Antibody Fv design against a clostridial Knr4/Smi1-like protein

The target is a Knr4/Smi1-like domain-containing protein from Clostridia, possibly one domain of it: MEKWGMFEFNTPYVGEIIEKINDVVLPNDYIEFMKKHNGGQGDIGETWLILYRLEELQEINDDYEIEVFLPGHIIIGSNGGGELYGIDNKGNYFNVPVLIDEDDVAVLGTEIELLPDKINALWE

The starting Fv is: VH: EVQLQQSGPELVKPGASVKMSCKASGYTSTASDMHWVKQKPGQGLEWIGFIDTADDAAKYNEKFKGKATLTSDKSSSTAYMELSSLTSKDSAVYYCARWPTRVVLYAYWGQGTTLTVSS VL: DVLMTQTPLSLPVSLGDQASISCRSSQSLRYKKGHNFLEWYLQKPGQSPKLLIYKADERPSGVPDRFSGSGSGTDFTLKISRVEAEDLGVYYCFQEHFSIYTFGGGTKLEIK

The predicted pose of the binder on its target:
Amino acid sequence: MEKWGMFEFNTPYVGEIIEKINDVVLPNDYIEFMKKHNGGQGDIGETWLILYRLEELQEINDDYEIEVFLPGHIIIGSNGGGELYGIDNKGNYFNVPVLIDEDDVAVLGTEIELLPDKINALWE
Amino acid sequence: EVQLQQSGPELVKPGASVKMSCKASGYTSTASDMHWVKQKPGQGLEWIGFIDTADDAAKYNEKFKGKATLTSDKSSSTAYMELSSLTSKDSAVYYCARWPTRVVLYAYWGQGTTLTVSS
Amino acid sequence: DVLMTQTPLSLPVSLGDQASISCRSSQSLRYKKGHNFLEWYLQKPGQSPKLLIYKADERPSGVPDRFSGSGSGTDFTLKISRVEAEDLGVYYCFQEHFSIYTFGGGTKLEIK
């Protein structure tokens, strides 16, 4: 939790298990994280981070039309500004700008607990 | 056509509170954040904060913590800002704004709400 | 905190001239792949600001190509190749970095 800085976690997810959003299977570490915290938001050091609640993901991804603009990817969060974070169909976490271009995707590894460190490292 | 329609001008006395609104139309998405910006007459722009309309979590500029409170109502596609303990220094035009996304390719700003705090 | 400094405060021009506006940040706005979190807005009298440039040098659809942005890190420039009457107003730079969002102080582009 030290890696998360001033991040304020939500209460645990309560509801039916969601294993897949569109064509992307959710990694087990993400599911376990969401069962425990169900997202949240706060200052993680170099930026603000929002991780959306699991029950909101489908609507959010529909609203971004992510299947059209970045197939094989789903959005799980943002920085409250110009950057989105997500999970791809290979089990990677990633970053892409809100003005989506596949050439701007940056892979952020495979572990949710390292996500704050990986996001902070994008800043130069 | 996407529009952000803000509530009308307010004339209030010092010490009062005011709640202004920003209604999104022509766009039904809950994606992206709603930002609020202050502009005093003849002066520049000052960021107040944003609200994530998907989960109602808000982040504030430290200067405006305790002054501004941001809320939203998904069912009406409306964001709100309440300003408390008003003084003449709060007299300004207040904008809501939404940054561009791949789906909505333009930044959208409301027309502004003029607040006058009489002293 | 990230301070944004614009120069000049006022920029008198003749129509058809080239104009150049500077924005300097107190901290680097540079992101992966050399992208910079800097935007330019134009506010005409009595109107809301409108986006001209994002990521320091990218122009959204509908913005005339006489507007161009450049720079990286802490030093950024907006250029207008041939000023038209509709370009008059106040220009602001804007950053969204380090969980802090700030505008520059503004540059008034005016006829003289």
């Amino acid at each position: 939790m030290e890696k998360w800085g001033m991040f304020e976690f939500n209460t645990p997810y309560v509801g039916e298990i969601i294993e897949k959003i569109n064509d992307v299977v959710l990694p087990n570490d993400y599911i376990e994280f969401m069962k425990k915290h169900n997202g949240g938001q706060g200052d993680i050091g170099e930026t603000w981070l929002i991780l959306y609640r699991l029950e909101e993901l489908q609507e959010i991804n529909d609203d971004y039309e992510i299947e059209v603009f970045l197939p094989g990817h789903i959005i799980i969060g943002s920085n409250g500004g110009g950057e989105l974070y997500g999970i791809d169909n290979k089990g990677n976490y990633f970053n892409v700008p809100v003005l989506i271009d596949e050439d701007d995707v940056a892979v952020l590894g495979t572990e949710i607990e390292l996500l704050p460190d990986k996001i902070n490292a994008l800043w130069e | 056509e996407v529009q952000l329609q803000q509530s009308g001008p307010e004339l209030v006395k010092p010490g009062a509170s005011v709640k202004m609104s920003c209604k999104a139309s022509g766009y039904t998405s809950t994606a992206s954040d709603m930002h609020w910006v202050k502009q005093k007459p003849g002066q520049g722009l000052e960021w107040i904060g944003f609200i994530d309309t998907a989960d109602d979590a808000a982040k504030y500029n430290e200067k405006f913590k305790g002054k501004a409170t941001l809320t939203s109502d998904k069912s009406s596609s409306t964001a709100y800002m309440e300003l408390s303990s008003l003084t003449s220094k709060d007299s300004a035009v207040y904008y809501c704004a939404r940054w561009p996304t791949r789906v909505v390719l333009y930044a959208y700003w409301g027309q502004g709400t003029t607040l006058t705090v009489s002293s | 905190d990230v301070l944004m400094t614009q120069t000049p405060l006022s920029l008198p021009v003749s129509l058809g001239d080239q104009a150049s506006i500077s924005c300097r940040s107190s901290q680097s706005l540079r992101y992966k792949k050399g992208h910079n979190f800097l935007e330019w807005y134009l506010q005409k009298p009595g109107q809301s600001p409108k986006l001209l440039i994002y990521k320091a040098d990218e122009r959204p659809s509908g913005v005339p190509d006489r507007f161009s942005g450049s720079g990286s890190g802490t030093d950024f420039t907006l250029k207008i190749s041939r000023v038209e009457a509709e370009d008059l107003g106040v220009y602001y730079c804007f950053q969204e970095h380090f969980s802090i969002y700030t505008f520059g102080g503004g540059t008034k582009l005016e006829i003289k």

Numbering is sequential along each chain rather than by an antibody scheme. Binder residues are marked heavy or light, and unmarked residues are the target's. Both the structures and the effects on binding are a prediction model's judgments, not measurements.

The heavy chain covers strand residues W48 and I50, helical residues I60, D63 and Y64, and the loop at G80, while its CDR3 reaches V98 to I100. Light CDR1 lies against E83 and the tail from L122 to E124, and light CDR3 follows the backbone from E46 to W48. Each variant is built on the working design, the best so far.

1. The replacements are heavy A to T at position 58, P to Q at 100 and L to P at 105, with light F to S at 37. The old heavy residues graze Q41, V98 and L99, and light F37 rests on E83 and W123. The set is predicted to strengthen binding and becomes the working design. Heavy P105 settles onto L99, light S37 keeps W123, and light Y31 gains a hydrogen bond to E83, perhaps because the smaller serine leaves room.

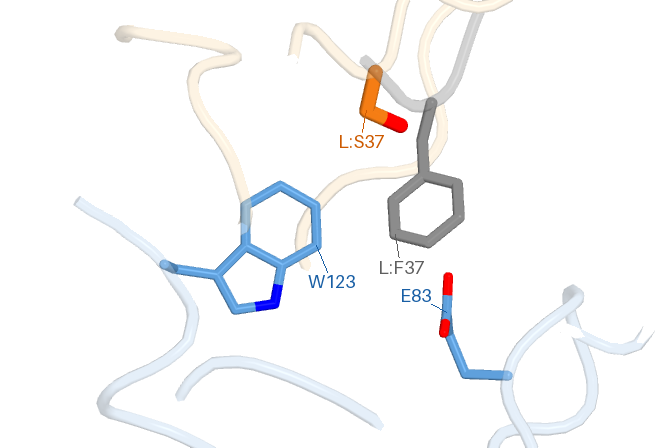
Light F to S at position 37 near E83 and W123, with the old side chain gray, the new orange and target residues blue. In every panel, a dashed line is a polar contact in that particular model; the description keeps to bonds found in a majority of the models.

2. Heavy K to W at position 59 joins light R to I at 30, K to H at 33 and F to N at 98. Heavy K59 lies on W48, light R30 binds E124, light K33 grazes it, and light F98 pairs with the E46 backbone. Predicted binding is much weaker. The E124 salt bridge and the backbone bonds to E124 and E46 disappear, suggesting that the surviving packing cannot replace them.

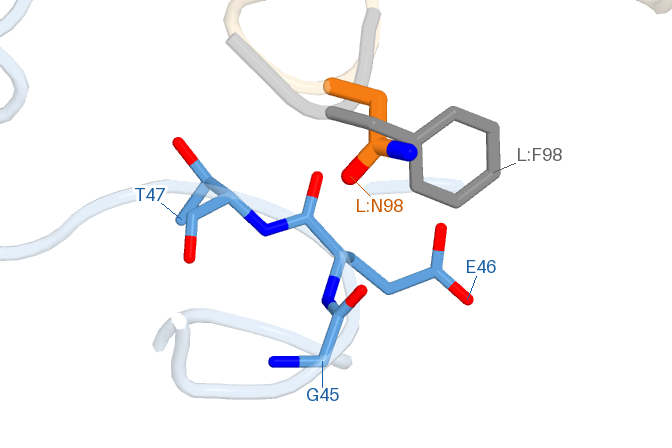
Light F to N at position 98, with G45, E46 and T47.

3. This variant has heavy Y to D at position 27, D to N at 55, A to F at 57 and P to L at 105. The originals meet E65 (faintly), Y52, I50 and L99, respectively. It is expected to hurt badly. Heavy F57 spreads over Q41, W48 and I50, but heavy D52 loses its hydrogen bonds to Y52 and S78. The added bulk may displace CDR2.

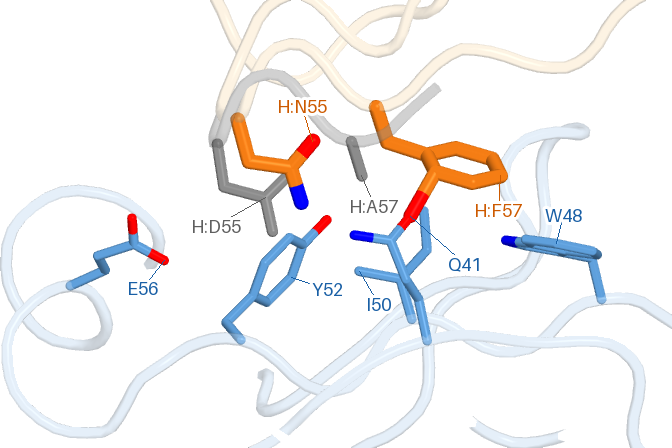
Heavy A to F at position 57 and D to N at 55, with Q41, W48, I50 and Y52.

4. Heavy K to W at position 59 accompanies light S to W at 99. The lysine lies on W48, and the serine hydrogen-bonds to T47 and the W48 backbone. By the model, this variant is far less likely to bind. Light W99 bonds to D43 and covers G45 to W48, while heavy K74 loses E59 and heavy R102 loses Y64. Large rings around W48 may unseat distant contacts.

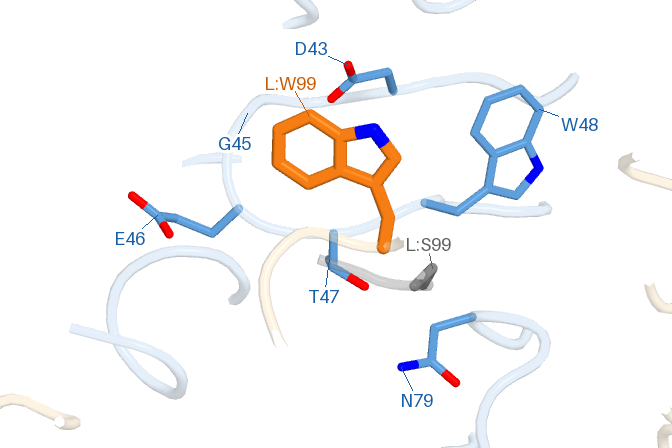
Light S to W at position 99, with D43, G45 to W48 and N79.

5. Heavy Y to W at position 27, F to N at 50 and K to Y at 59 come with light S to Y at 37. Heavy Y27 grazes E65, heavy F50 covers I50 and G80, heavy K59 meets W48, and light S37 meets W123. The set is predicted to weaken binding greatly. The model cannot place the Fv reliably, so no contacts explain why.

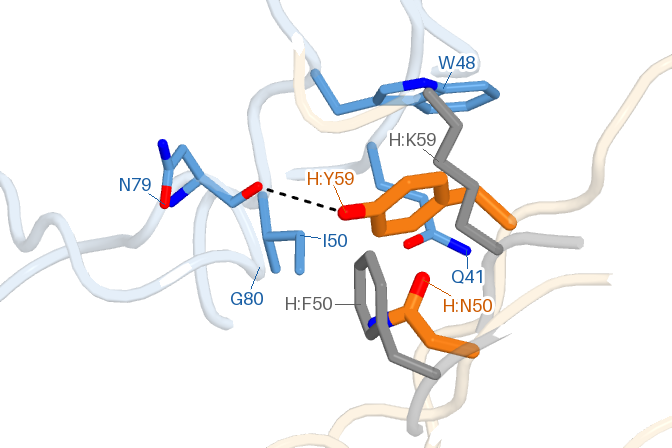
Heavy K to Y at position 59 and F to N at 50, with W48, I50 and G80.

6. The replacements are heavy Y to R at position 27 and light R to T at 30. The tyrosine skims E65, and the arginine forms a salt bridge with E124. The variant is predicted to bind more weakly. Heavy R27 gains a bridge to E65, while light T30 keeps the E124 backbone bond without the charge pair. The lost bridge may be worth more than the new one.

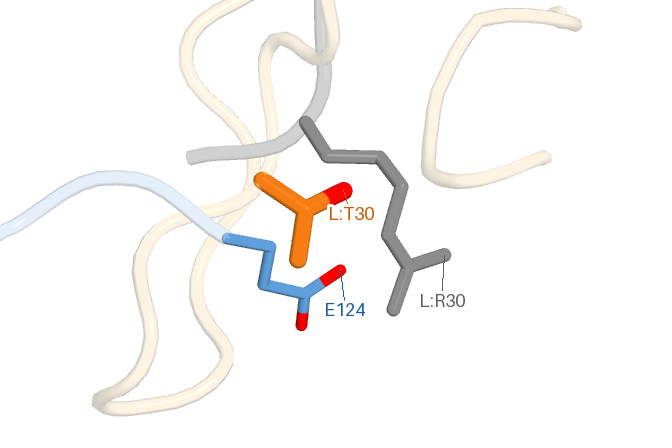
Light R to T at position 30, with E124.

7. Heavy T to K at position 30, A to Y at 31 and D to K at 33 join light S to Q at 99. The old heavy residues lie by D63, Y64 and G80, and the serine bonds to T47 and W48. Binding is much less likely, by the model. No dependable pose emerges, so crowding from the larger heavy CDR1 side chains is only a guess.

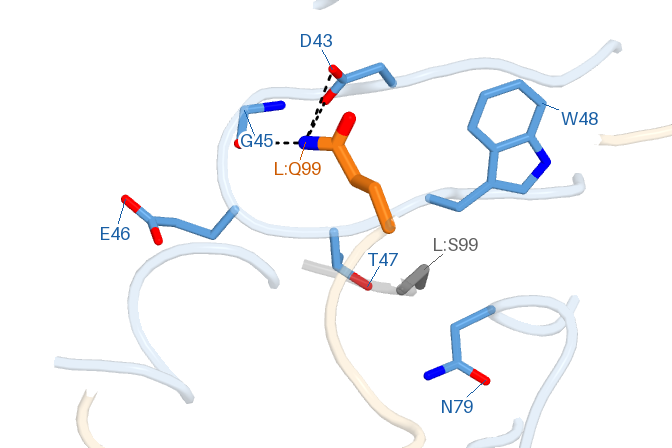
Light S to Q at position 99, with D43, G45 to W48 and N79.

8. Heavy A to E at position 31 and F to Q at 50 replace an alanine against D63 and Y64 and a ring against I50 and G80. The pair is expected to hurt. Heavy Q50 bonds to the N79 and G80 backbone but leaves I50, and heavy H35 loses its G80 bond. Heavy E31 finds no lasting partner, possibly repelled by D63.

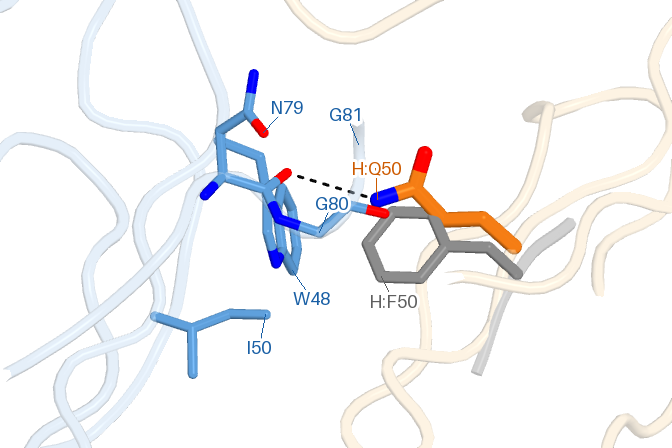
Heavy F to Q at position 50, with W48, I50 and N79 to G81.

9. Here heavy D to F at position 33, D to L at 55 and P to A at 105 accompany light R to Q at 30. The originals contact G80, Y52, L99 and E124, respectively. Predicted binding weakens. Heavy F33 reaches I50 and S78 as heavy D52 loses both, which suggests competition for space. Heavy A105 leaves L99, and the E124 salt bridge goes too.

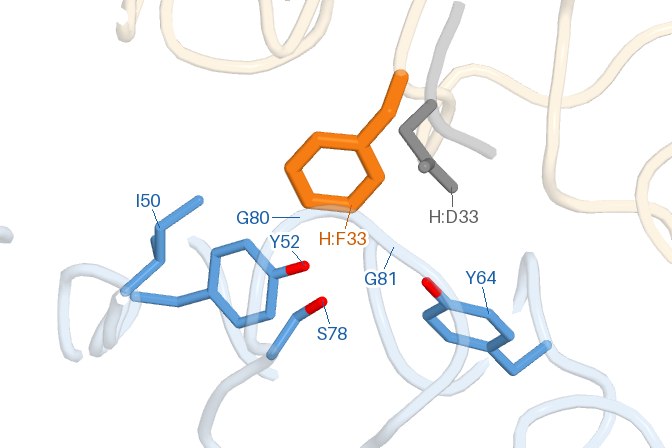
Heavy D to F at position 33, with I50, Y52, S78 and G80.

10. The replacements are light H to R at position 97 and F to Q at 98. The histidine bonds to E46 and touches W123, and the phenylalanine pairs with the E46 backbone. This variant is predicted to bind more tightly and is carried forward. Light R97 keeps W123, forms a salt bridge with E46 and bonds to the E124 backbone. Light Q98 retains the backbone pairing and adds a bond to the G45 backbone. Long hydrogen-bond donors seem to suit this acidic patch.

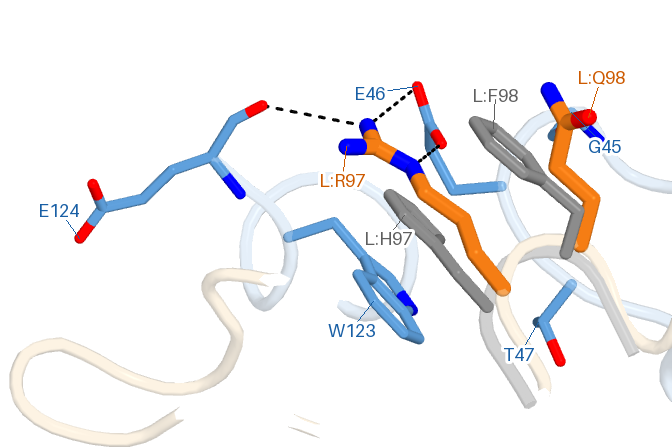
Light H to R at position 97 and F to Q at 98, with G45, E46, W123 and E124.

11. Heavy S to L at position 29 joins light Y to Q at 31, R to G at 97 and S to R at 99. Heavy S29 grazes D63, light Y31 covers E83, L122 and W123, light R97 links E46 to the tail, and light S99 holds T47 and W48. The expected harm is large. Light Q31 loses L122, light G97 makes only glancing contact, and light R99 turns to D43 and G45. A looser hold on the tail probably contributes.

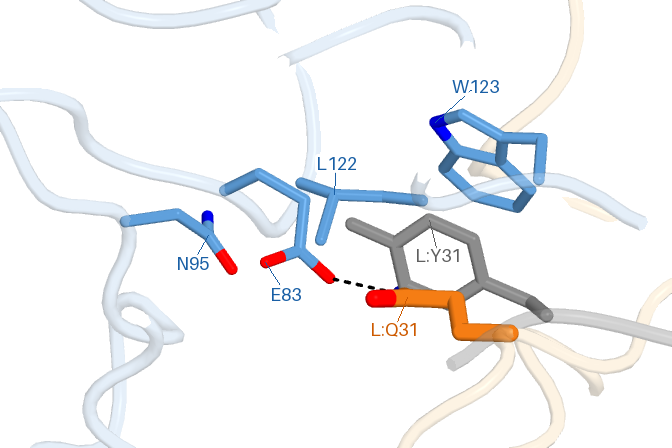
Light Y to Q at position 31, with E83, N95, L122 and W123.

12. Heavy D to E at position 52 comes with light S to A at 99 and Y to D at 101. The aspartate bonds to Y52 and S78, the serine bonds to T47 and W48, and the tyrosine covers G81. The variant is predicted to bind far more weakly. Heavy E52 keeps Y52 but loses S78, both new light residues disengage, and light Q98 loses its E46 backbone bond. Light CDR3 appears to loosen.

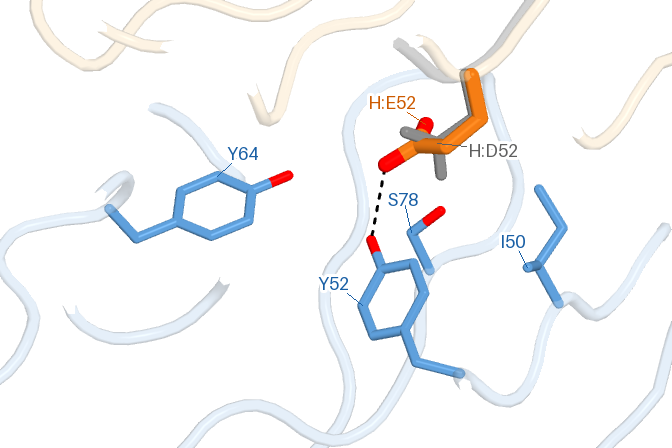
Heavy D to E at position 52, with I50, Y52, Y64 and S78.

13. Heavy S to V at position 32, D to N at 52 and A to R at 54 join light S to G at 37. Heavy S32 skims Y64, heavy D52 bonds to Y52 and S78, heavy A54 fits against Y52 and I60, and light S37 meets W123. Predicted binding falls sharply. Heavy R54 bridges to E59 and D63, but the pose shifts, heavy N52 lacks the hydrogen bonds and light G37 leaves W123. The arginine may be too large for the original seating.

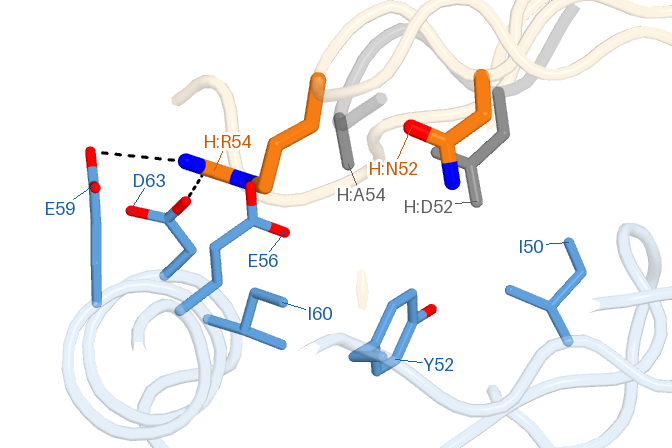
Heavy A to R at position 54 and D to N at 52, with Y52, E59, I60 and D63, the old binder overlaid on the new pose.

14. The replacements are heavy T to N at position 28, D to S at 55 and V to D at 104. The threonine has no stable contact, the aspartate lies on Y52 near E56, and the valine grazes L99. The set is expected to help and becomes the working design. Heavy S55 keeps Y52, while the other two remain peripheral. Relief of repulsion from E56 is plausible but unproven, since variants 3 and 9 also remove that charge, in different company, and fare worse.

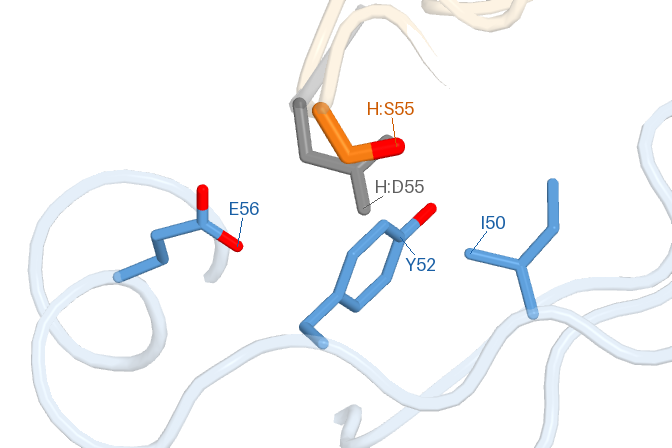
Heavy D to S at position 55, with I50, Y52 and E56.

15. Heavy S to N at position 55, T to Y at 58 and K to L at 59 accompany light E to L at 96. Heavy S55 meets Y52, heavy T58 brushes Q41 and W48, heavy K59 lies on W48, and light E96 skims G81. By the model, binding becomes far less likely. Heavy Y58 gains a backbone bond to Q41, but light Q98 loses its E46 backbone bond and light S99 loses T47. Disturbance of light CDR3 may again be the cost.

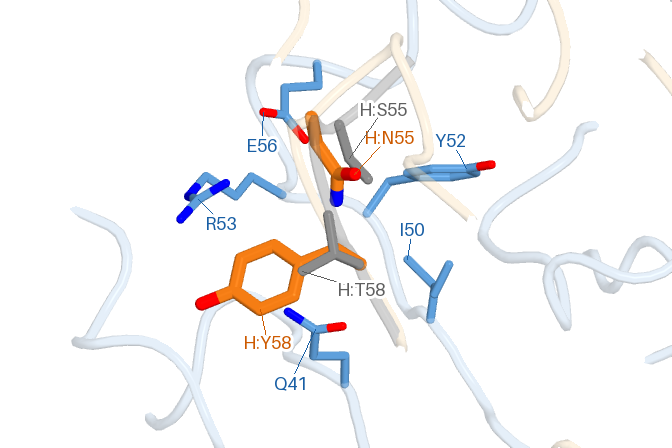
Heavy S to N at position 55 and T to Y at 58, with Q41, I50, Y52 and E56.

16. Light Y to H at position 31 and S to Q at 99 replace a ring on E83, L122 and W123 and a serine bonded to T47 and W48. The pair is predicted to weaken binding. Light H31 trades E83 for N95, and light K32 loses its bonds to N95 and D104. Light Q99 keeps the serine's bonds, yet light Q98 loses its backbone pairing with E46. The damage may therefore come largely through neighbours.

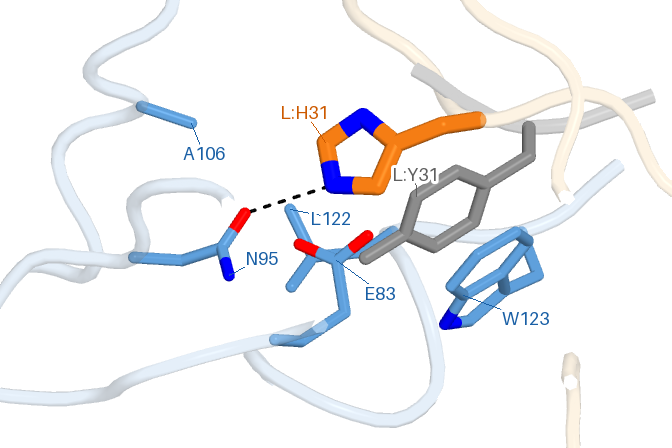
Light Y to H at position 31, with E83, N95, L122 and W123.

17. Heavy S to N at position 32 and D to S at 33 join light S to Y at 99 and Y to F at 101. Heavy S32 bonds to Y64, heavy D33 grazes G80, light S99 bonds to T47 and W48, and light Y101 covers G81. The set is expected to hurt. Heavy S33 gains a bond to the G80 backbone, but the bonds to Y64, T47 and W48 vanish and light F101 leaves G81. Those losses probably outweigh the gain.

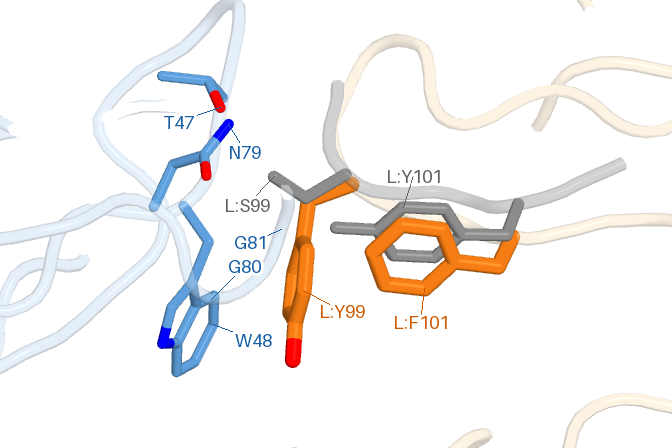
Light S to Y at position 99 and Y to F at 101, with T47, W48, G80 and G81.

The best design is variant 14, which also carries the replacements of variants 1 and 10. Its modelled interface is confident, and it is predicted to bind much more tightly than the start: VH: EVQLQQSGPELVKPGASVKMSCKASGYNSTASDMHWVKQKPGQGLEWIGFIDTASDATKYNEKFKGKATLTSDKSSSTAYMELSSLTSKDSAVYYCARWQTRVDPYAYWGQGTTLTVSS VL: DVLMTQTPLSLPVSLGDQASISCRSSQSLRYKKGHNSLEWYLQKPGQSPKLLIYKADERPSGVPDRFSGSGSGTDFTLKISRVEAEDLGVYYCFQERQSIYTFGGGTKLEIK

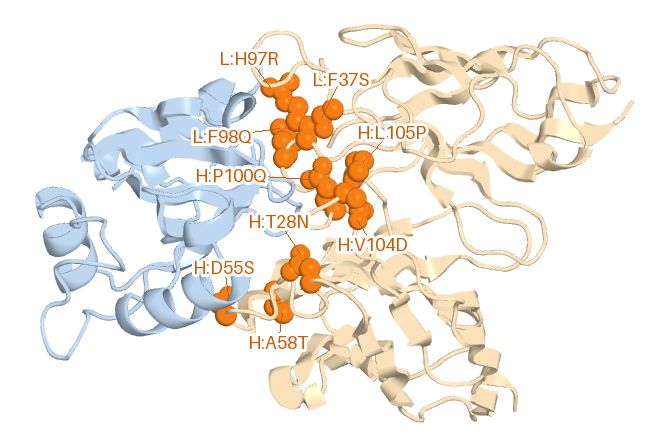
The final complex, with the target pale blue, the binder pale orange and side chains that differ from the start as orange spheres.

No replacement is tested alone, so the preferences at each position are inferences. At the acidic patch of E46 and E124, the predictions favor arginine at light 30 and 97, with glutamine at light 98 and its backbone pairing intact. They favor a small hydrogen-bonding serine at light 99 against T47 and W48, and tyrosine at light 101 over G81. Light Y31, K32 and S37 hold the region around E83, L122 and W123.

On the heavy chain, the predictions favor H35 and an aromatic F50 at the target's G80 loop, a short carboxylate at 52, lysine at 59 along W48, and proline at 105 on L99. Heavy 31, 32, 54, 55 and 57 are best kept small and uncharged. They disfavor added bulk around W48 and I50, and new packing or salt bridges bought at the cost of existing hydrogen bonds.